An antibody Fv against the UPF0250 protein MoryE10_24710

The target is the UPF0250 protein MoryE10_24710 from Methylogaea oryzae: MSEAAQPLLTFPCDFPIKAMGRDGEGFEATVLELVRRHAPDLRENAVAIRPSRNGRYLSVTVTVRAVSQEQLDAIYRELSSSEAVLMAL

The starting Fv, numbered sequentially along each chain: VH: EVQLVQSGAEVKKPGSSVKVSCKASGGESELYNGNWVRQAPGQGLEWMGGILPPFDEKNYAQKFQGRVTITADESTSTAYMELSSLRSEDTAVYFCARSPFGTRFAINIWGQGTMVTVSS VL: QSVLTQPPSASGTPGLRVTISCSGSSSYASFRDINWYQHLPGTAPKLLIHSNDRRPSGVPDRFSGSKSGTSASLAISGLQSEDEADYYCAAFNRAQNALVFGGGTKLTVL

Folding the sequences together gives this model.
């Protein structure tokens, strides 16, 4: 059985990039620095932070105005290379 | 060393629902990704969905969106997968499984599997 | 079905080397880390390779993985009869926000 073609993103779009790591000094700043390497013009309310239920972890969501799939791929590559980022979605 | 023990085999009629449980023992970190994977007879492995319990975040394969519900009960160390509107093609072995938080979906701990048979 | 493509079958001779391919339909970054599983019918799958080329403890070094662009390979050297199994690649698909298994390869050892 073949699947239907995957939905494609239509660029430009607002794309929420979620990074998770330990609740520690500087995690938000680390995520922002990595994202800004490829999306330097973040909007004013682009960042949302949510602690885990027990407070030991943070989820940092950075909504970027993505202009291409290549840009998104580059951002995820940056996040994947960072030891502080335990997971990126 | 975490062990995952699943509920027993079930026989269901088309149109009904099944809820498979997955109890963790070994009493350790809440830092993990929970996963549910199935295999129908003669078919490959198929990921159904997962849960990230520290944030109570869930994601489901598009094929199962609307029919699958994955939950976790921290007080009993038990995860659940419920599949509704069952059809004969849902006959499969269902696995719960875990990946460590930092290994990004590398599933290294598996339950024993639960056979669900859907027949009229 | 799956966006990770594997040959449905492969065969190899004891003592020799076999490779199993896994290719994606998306760019490199869409399938960031490729994992490989061995699955014997009647058992739970076993993780053989994670993060493209890393072996978990307990996996023999005759199993190796590699990734180049949108393609990945599992290699089994010194092939043994016990290696006869189904093999799956898997990766996270960001476009679907979902973990995806390849269709699987049935390896026969002749």

All structures here are computed rather than measured, so every effect on binding is a prediction.

1. Changing A to P at VL position 29, in CDR-L1, scores about level with the starting design. The alanine only grazes target D73, while the proline rests against Q69 on the same helix. This small contact brings no evident benefit, and the start remains the running best.

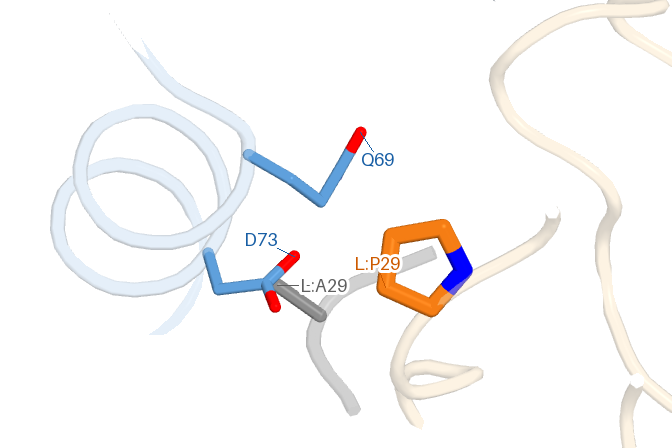
VL A to P at position 29 near target Q69 and D73, with the old binder laid onto the new pose (old side chain gray, new orange, target blue). Here and below, any dashes link polar atoms that lie close in one sampled model; a bond that most other predictions lack is treated as absent in the text.

2. Y to Q at VL position 28 leaves predicted stability essentially unchanged. The tyrosine has no persistent contact here, so little is lost. The glutamine brushes target L8, L9 and Q69, and VL A95 picks up P7, but the change is not kept.

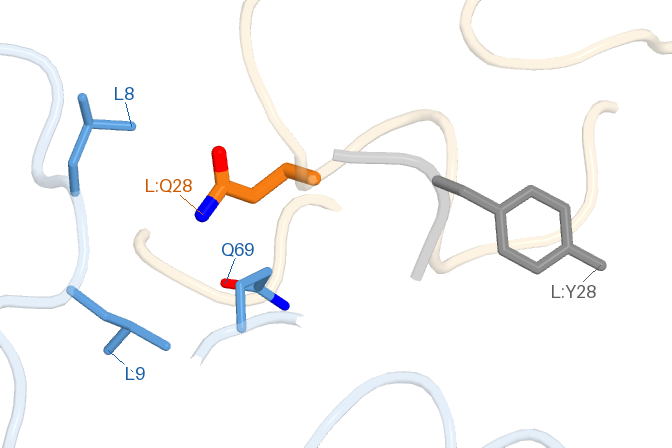
VL Y to Q at position 28, overlaid on the new pose, with target L8, L9 and Q69.

3. With S to L at VL position 26, the variant scores neither above nor below the running best. Neither side chain holds a contact with the target, so the added hydrophobic surface presumably has nothing to cover. The serine stays.

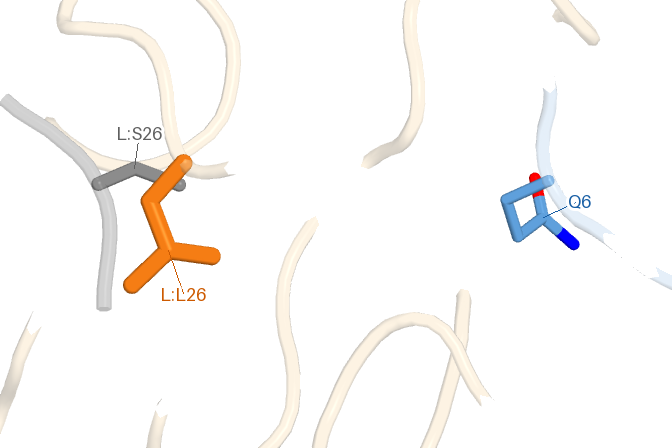
VL S to L at position 26, with target Q6.

4. E to K at VH position 30, in CDR-H1, is predicted to destabilize the complex. The glutamate lightly touches target N54, and the lysine finds no steady partner. That target loop also carries R53 and R56, so a positive charge may be unwelcome beside it.

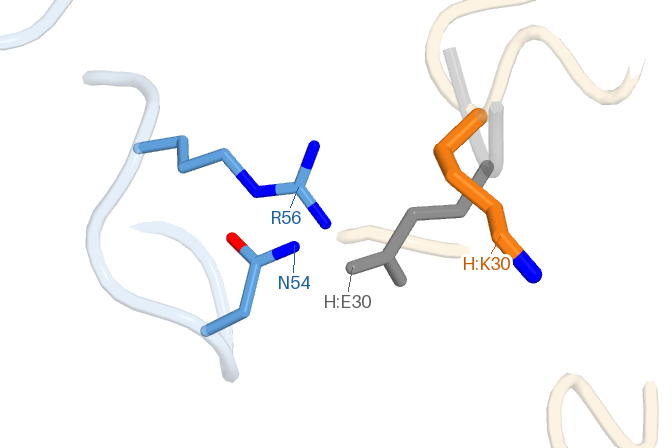
VH E to K at position 30, with target N54 and R56.

5. Together, E to G at VH position 30 and P to K at VH position 53 score on a par with the running best. VH G30 skims target Y57, and VH K53 loses the proline's faint contact with target R53. The pose shifts: VL R32 hydrogen-bonds to the target A88 backbone and VL R94 meets L89, while VH E57 stops packing on K18. Gains and losses may cancel, and neither change is kept.

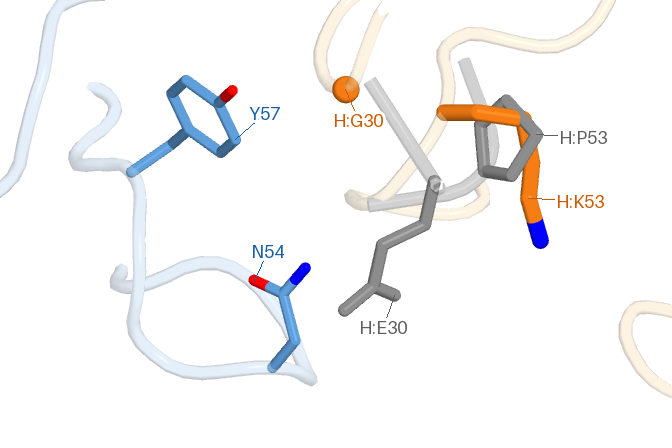
VH E to G at position 30 and P to K at position 53, with target N54 and Y57.

6. The variant with F to Y at VH position 55 scores far below the running best. This CDR-H2 phenylalanine lies against target M20, R50, P51, S52, Y57, L58 and S59, and makes a backbone hydrogen bond to R50. With tyrosine, no reliable pose emerges, so there are no new contacts to inspect. A snug site could plausibly struggle to accommodate the extra hydroxyl.

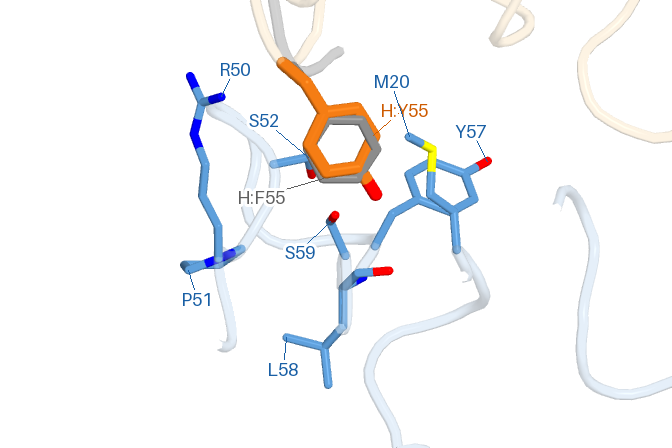
VH F to Y at position 55, with target M20, R50 to S52 and Y57 to S59.

7. P to I at VH position 54 is predicted to stabilize the complex and gives a new running best. Both residues make the same backbone-to-backbone hydrogen bond with target R53, and neighboring VH F55 actually stops packing on R50. The contacts do not explain the gain, though releasing proline's ring constraint might let CDR-H2 settle more comfortably.

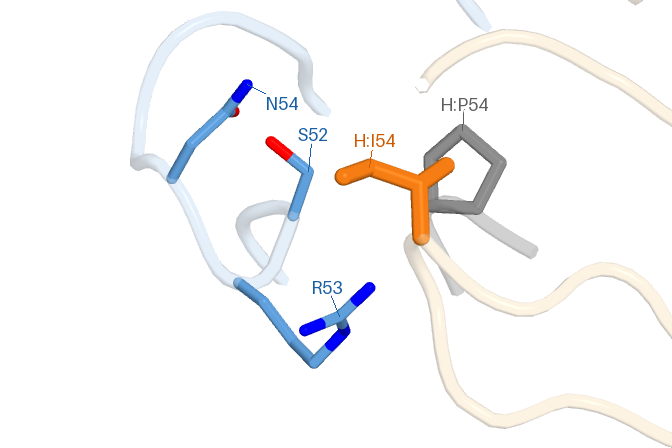
VH P to I at position 54, with target S52, R53 and N54.

8. Combining F to Y at VH position 55 with Y to M at VL position 28 scores below the running best. The new tyrosine retains most of the phenylalanine's contacts and hydrogen-bonds to the target L58 backbone, but loses Y57. VH I54 gains target Y57 and VH D56 gains R53, while VH E57 no longer packs on K18. VL position 28 is disengaged before and after. Given variant 6, the hydroxyl is the likelier culprit, despite its new bond.

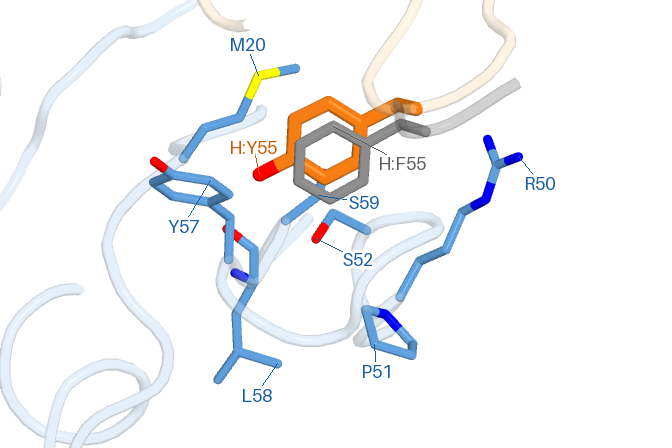
VH F to Y at position 55, with target M20, R50 to S52 and Y57 to S59.

9. Y to V at VL position 28 makes no appreciable difference to predicted stability. Where the tyrosine has no steady partner, valine grazes target Q6 and Q69. VL R32 gains a salt bridge with target D73, and VH I54 meets N54, but these additions bring no net advantage and the running best stands.

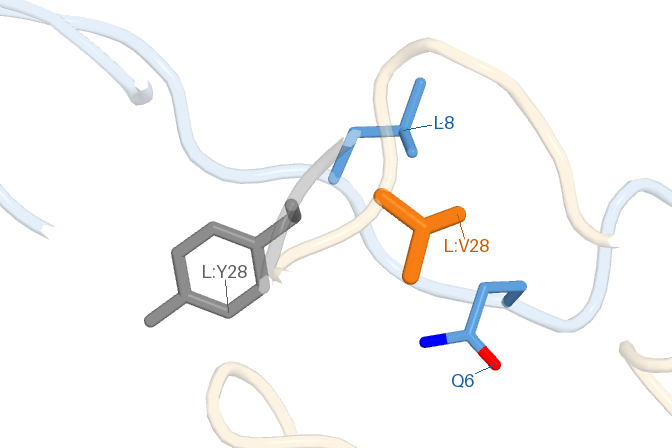
VL Y to V at position 28, overlaid on the new pose, with target Q6 and L8.

10. L to V at VH position 52, paired with R to G at VH position 104, scores above the running best, and both changes carry forward. The valine keeps the leucine's contact with target M20, while the glycine in CDR-H3 gives up the arginine's packing on M87. The pose shifts, bringing VH E30 and I54 onto target Y57 and VH E57 onto M20. Removing bulk may let the Fv seat better, but neither change can be credited alone.

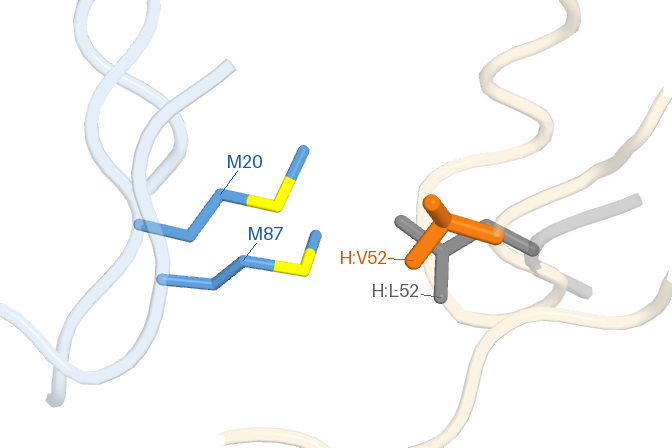
VH L to V at position 52, with target M20 and M87.

11. I to G at VH position 54 plus Y to W at VL position 28 is predicted to destabilize the complex severely. Glycine retains the backbone bond with target R53 but loses the isoleucine's packing on S52 and Y57. In the current running best, VL Y28 lies against target D73, Y76 and R77 and hydrogen-bonds to D73 and S80; tryptophan holds none of this. As the pose moves, VL R32 replaces VL R94 at the target A88 backbone, VL R94 pairs with D73, and VH E30 loses a salt bridge with R56. Either change could be responsible.

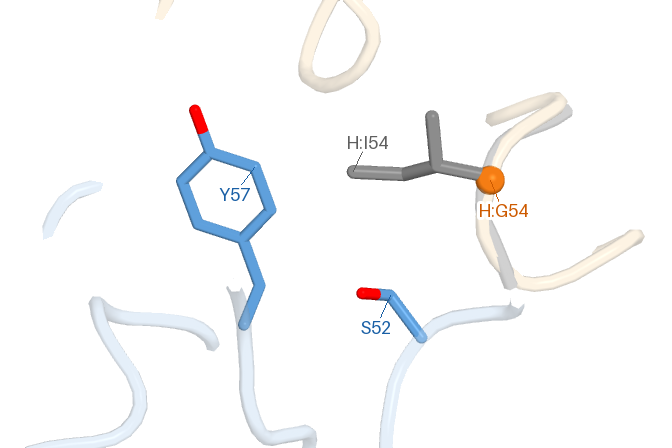
VH I to G at position 54, with target S52 and Y57.

12. A change of N to K at VL position 97, in CDR-L3, scores above the running best and replaces it. The asparagine makes no lasting contact, whereas the lysine hydrogen-bonds to the backbone of target P16 and L89 and packs against L89. VH V52 also gains target M87. Reach probably matters: lysine's long aliphatic stem can lie along a leucine while its amino group donates to backbone oxygens.

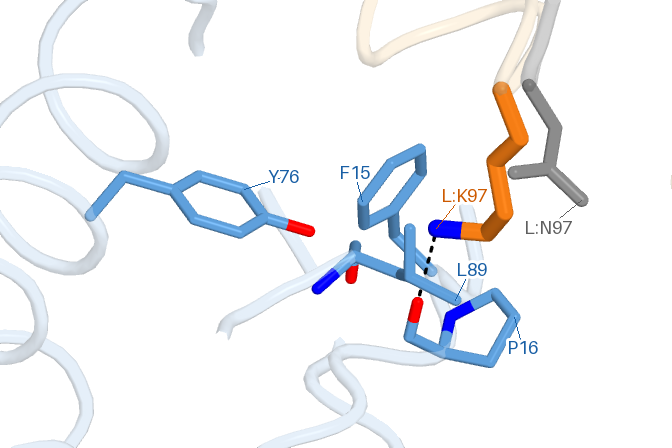
VL N to K at position 97, with target F15, P16, Y76 and L89.

13. With F to H at VH position 55 and G to P at VH position 102, the variant falls far below the running best. Histidine packs only on target R50, abandoning the phenylalanine's broad footprint. The proline meets target Y57 and L86, where glycine barely reaches L86, but the pose shifts and VH E30 loses its polar links to N54, R56 and Y57. A smaller, more polar ring probably fills the site poorly, although the proline may share the blame.

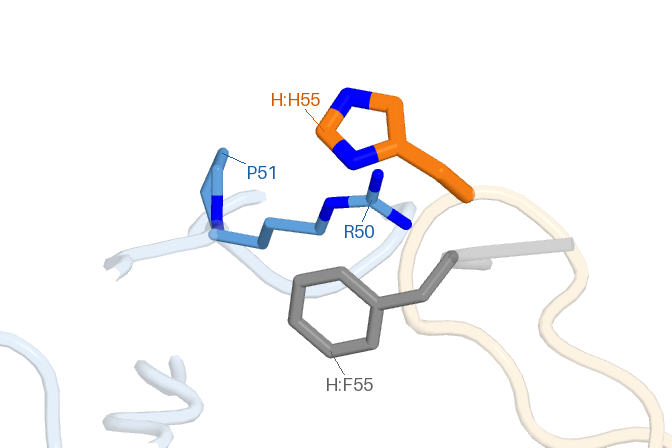
VH F to H at position 55, overlaid on the new pose, with target R50 and P51.

14. R to Y at VL position 94 scores about the same as the running best and is not kept. Tyrosine preserves the packing on target Y76 but lacks the arginine's hydrogen bond to the A88 backbone. VL S30 gains a hydrogen bond to target Q69, and VL K97 loses its bond to L89 while gaining packing on F15. The arginine's bond thus appears replaceable.

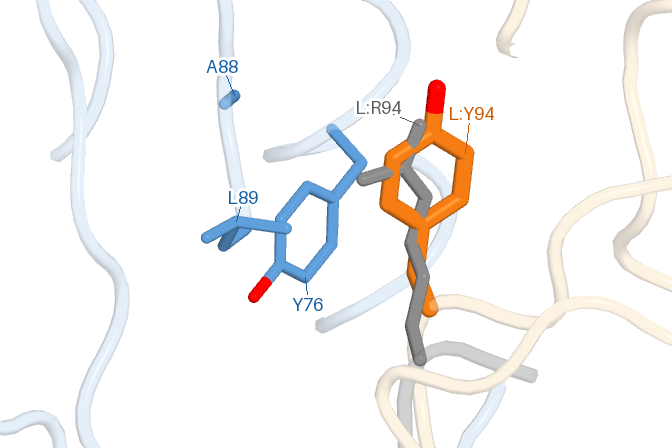
VL R to Y at position 94, with target Y76, A88 and L89.

15. F to L at VH position 55 with F to W at VL position 92 is predicted to destabilize the complex greatly. The leucine contacts only target M20 and L89, and the tryptophan barely meets L89, on which VL F92 packs. VH I54 gains target M20 but loses its backbone bond with R53; VH N33 leaves M87, and VH E30 loses its bond to Y57. Hydrophobicity alone seems insufficient at VH position 55, though the two changes are not tested separately.

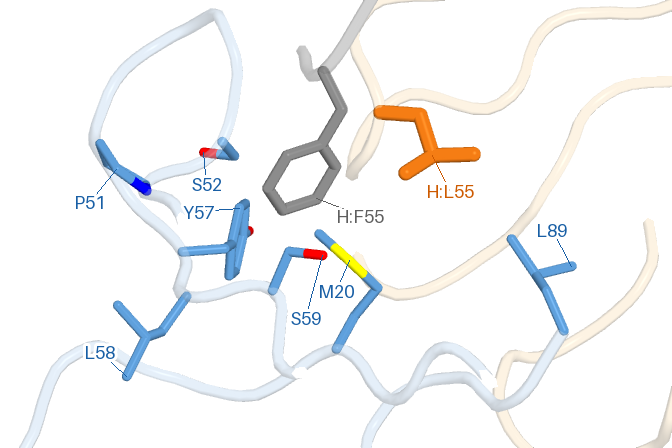
VH F to L at position 55, with target M20, P51, S52, Y57 to S59 and L89.

The best design overall is variant 12, which carries VH V52, I54 and G104 with VL K97. It scores far above the start and has a confidently predicted interface.

Its sequence: VH: EVQLVQSGAEVKKPGSSVKVSCKASGGESELYNGNWVRQAPGQGLEWMGGIVPIFDEKNYAQKFQGRVTITADESTSTAYMELSSLRSEDTAVYFCARSPFGTGFAINIWGQGTMVTVSS VL: QSVLTQPPSASGTPGLRVTISCSGSSSYASFRDINWYQHLPGTAPKLLIHSNDRRPSGVPDRFSGSKSGTSASLAISGLQSEDEADYYCAAFNRAQKALVFGGGTKLTVL

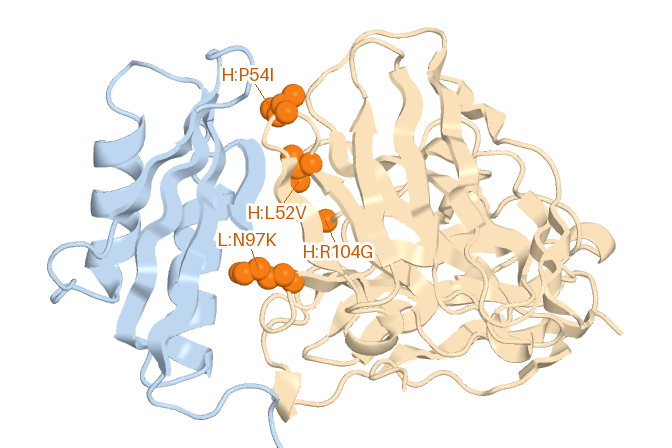
The whole final complex, with the target pale blue, the binder pale orange and side chains that differ from the start as orange spheres.

For this target, the predictions favor phenylalanine at VH position 55, set among target M20, P51, S52 and Y57 to S59. Every variant replacing it scores lower, although only tyrosine is tested alone. Beside it, VH position 54 favors isoleucine over proline, with its backbone bonded to target R53. Acidic side chains suit the surrounding basic residues: VH E30 pairs with target R56, VH D56 with R53, and VH E57 with K18 and R50.

The hydrophobic target strand from L86 to L89 is covered by VH V52, F101 and F105 and VL F92, and the models favor a lysine at VL position 97 that reaches the target backbone. Smaller residues at VH positions 52 and 104 are supported only as a pair. The predictions argue against lysine at VH position 30 and against combining glycine at VH position 54 with tryptophan at VL position 28, while the single changes tried in CDR-L1 offer no gain.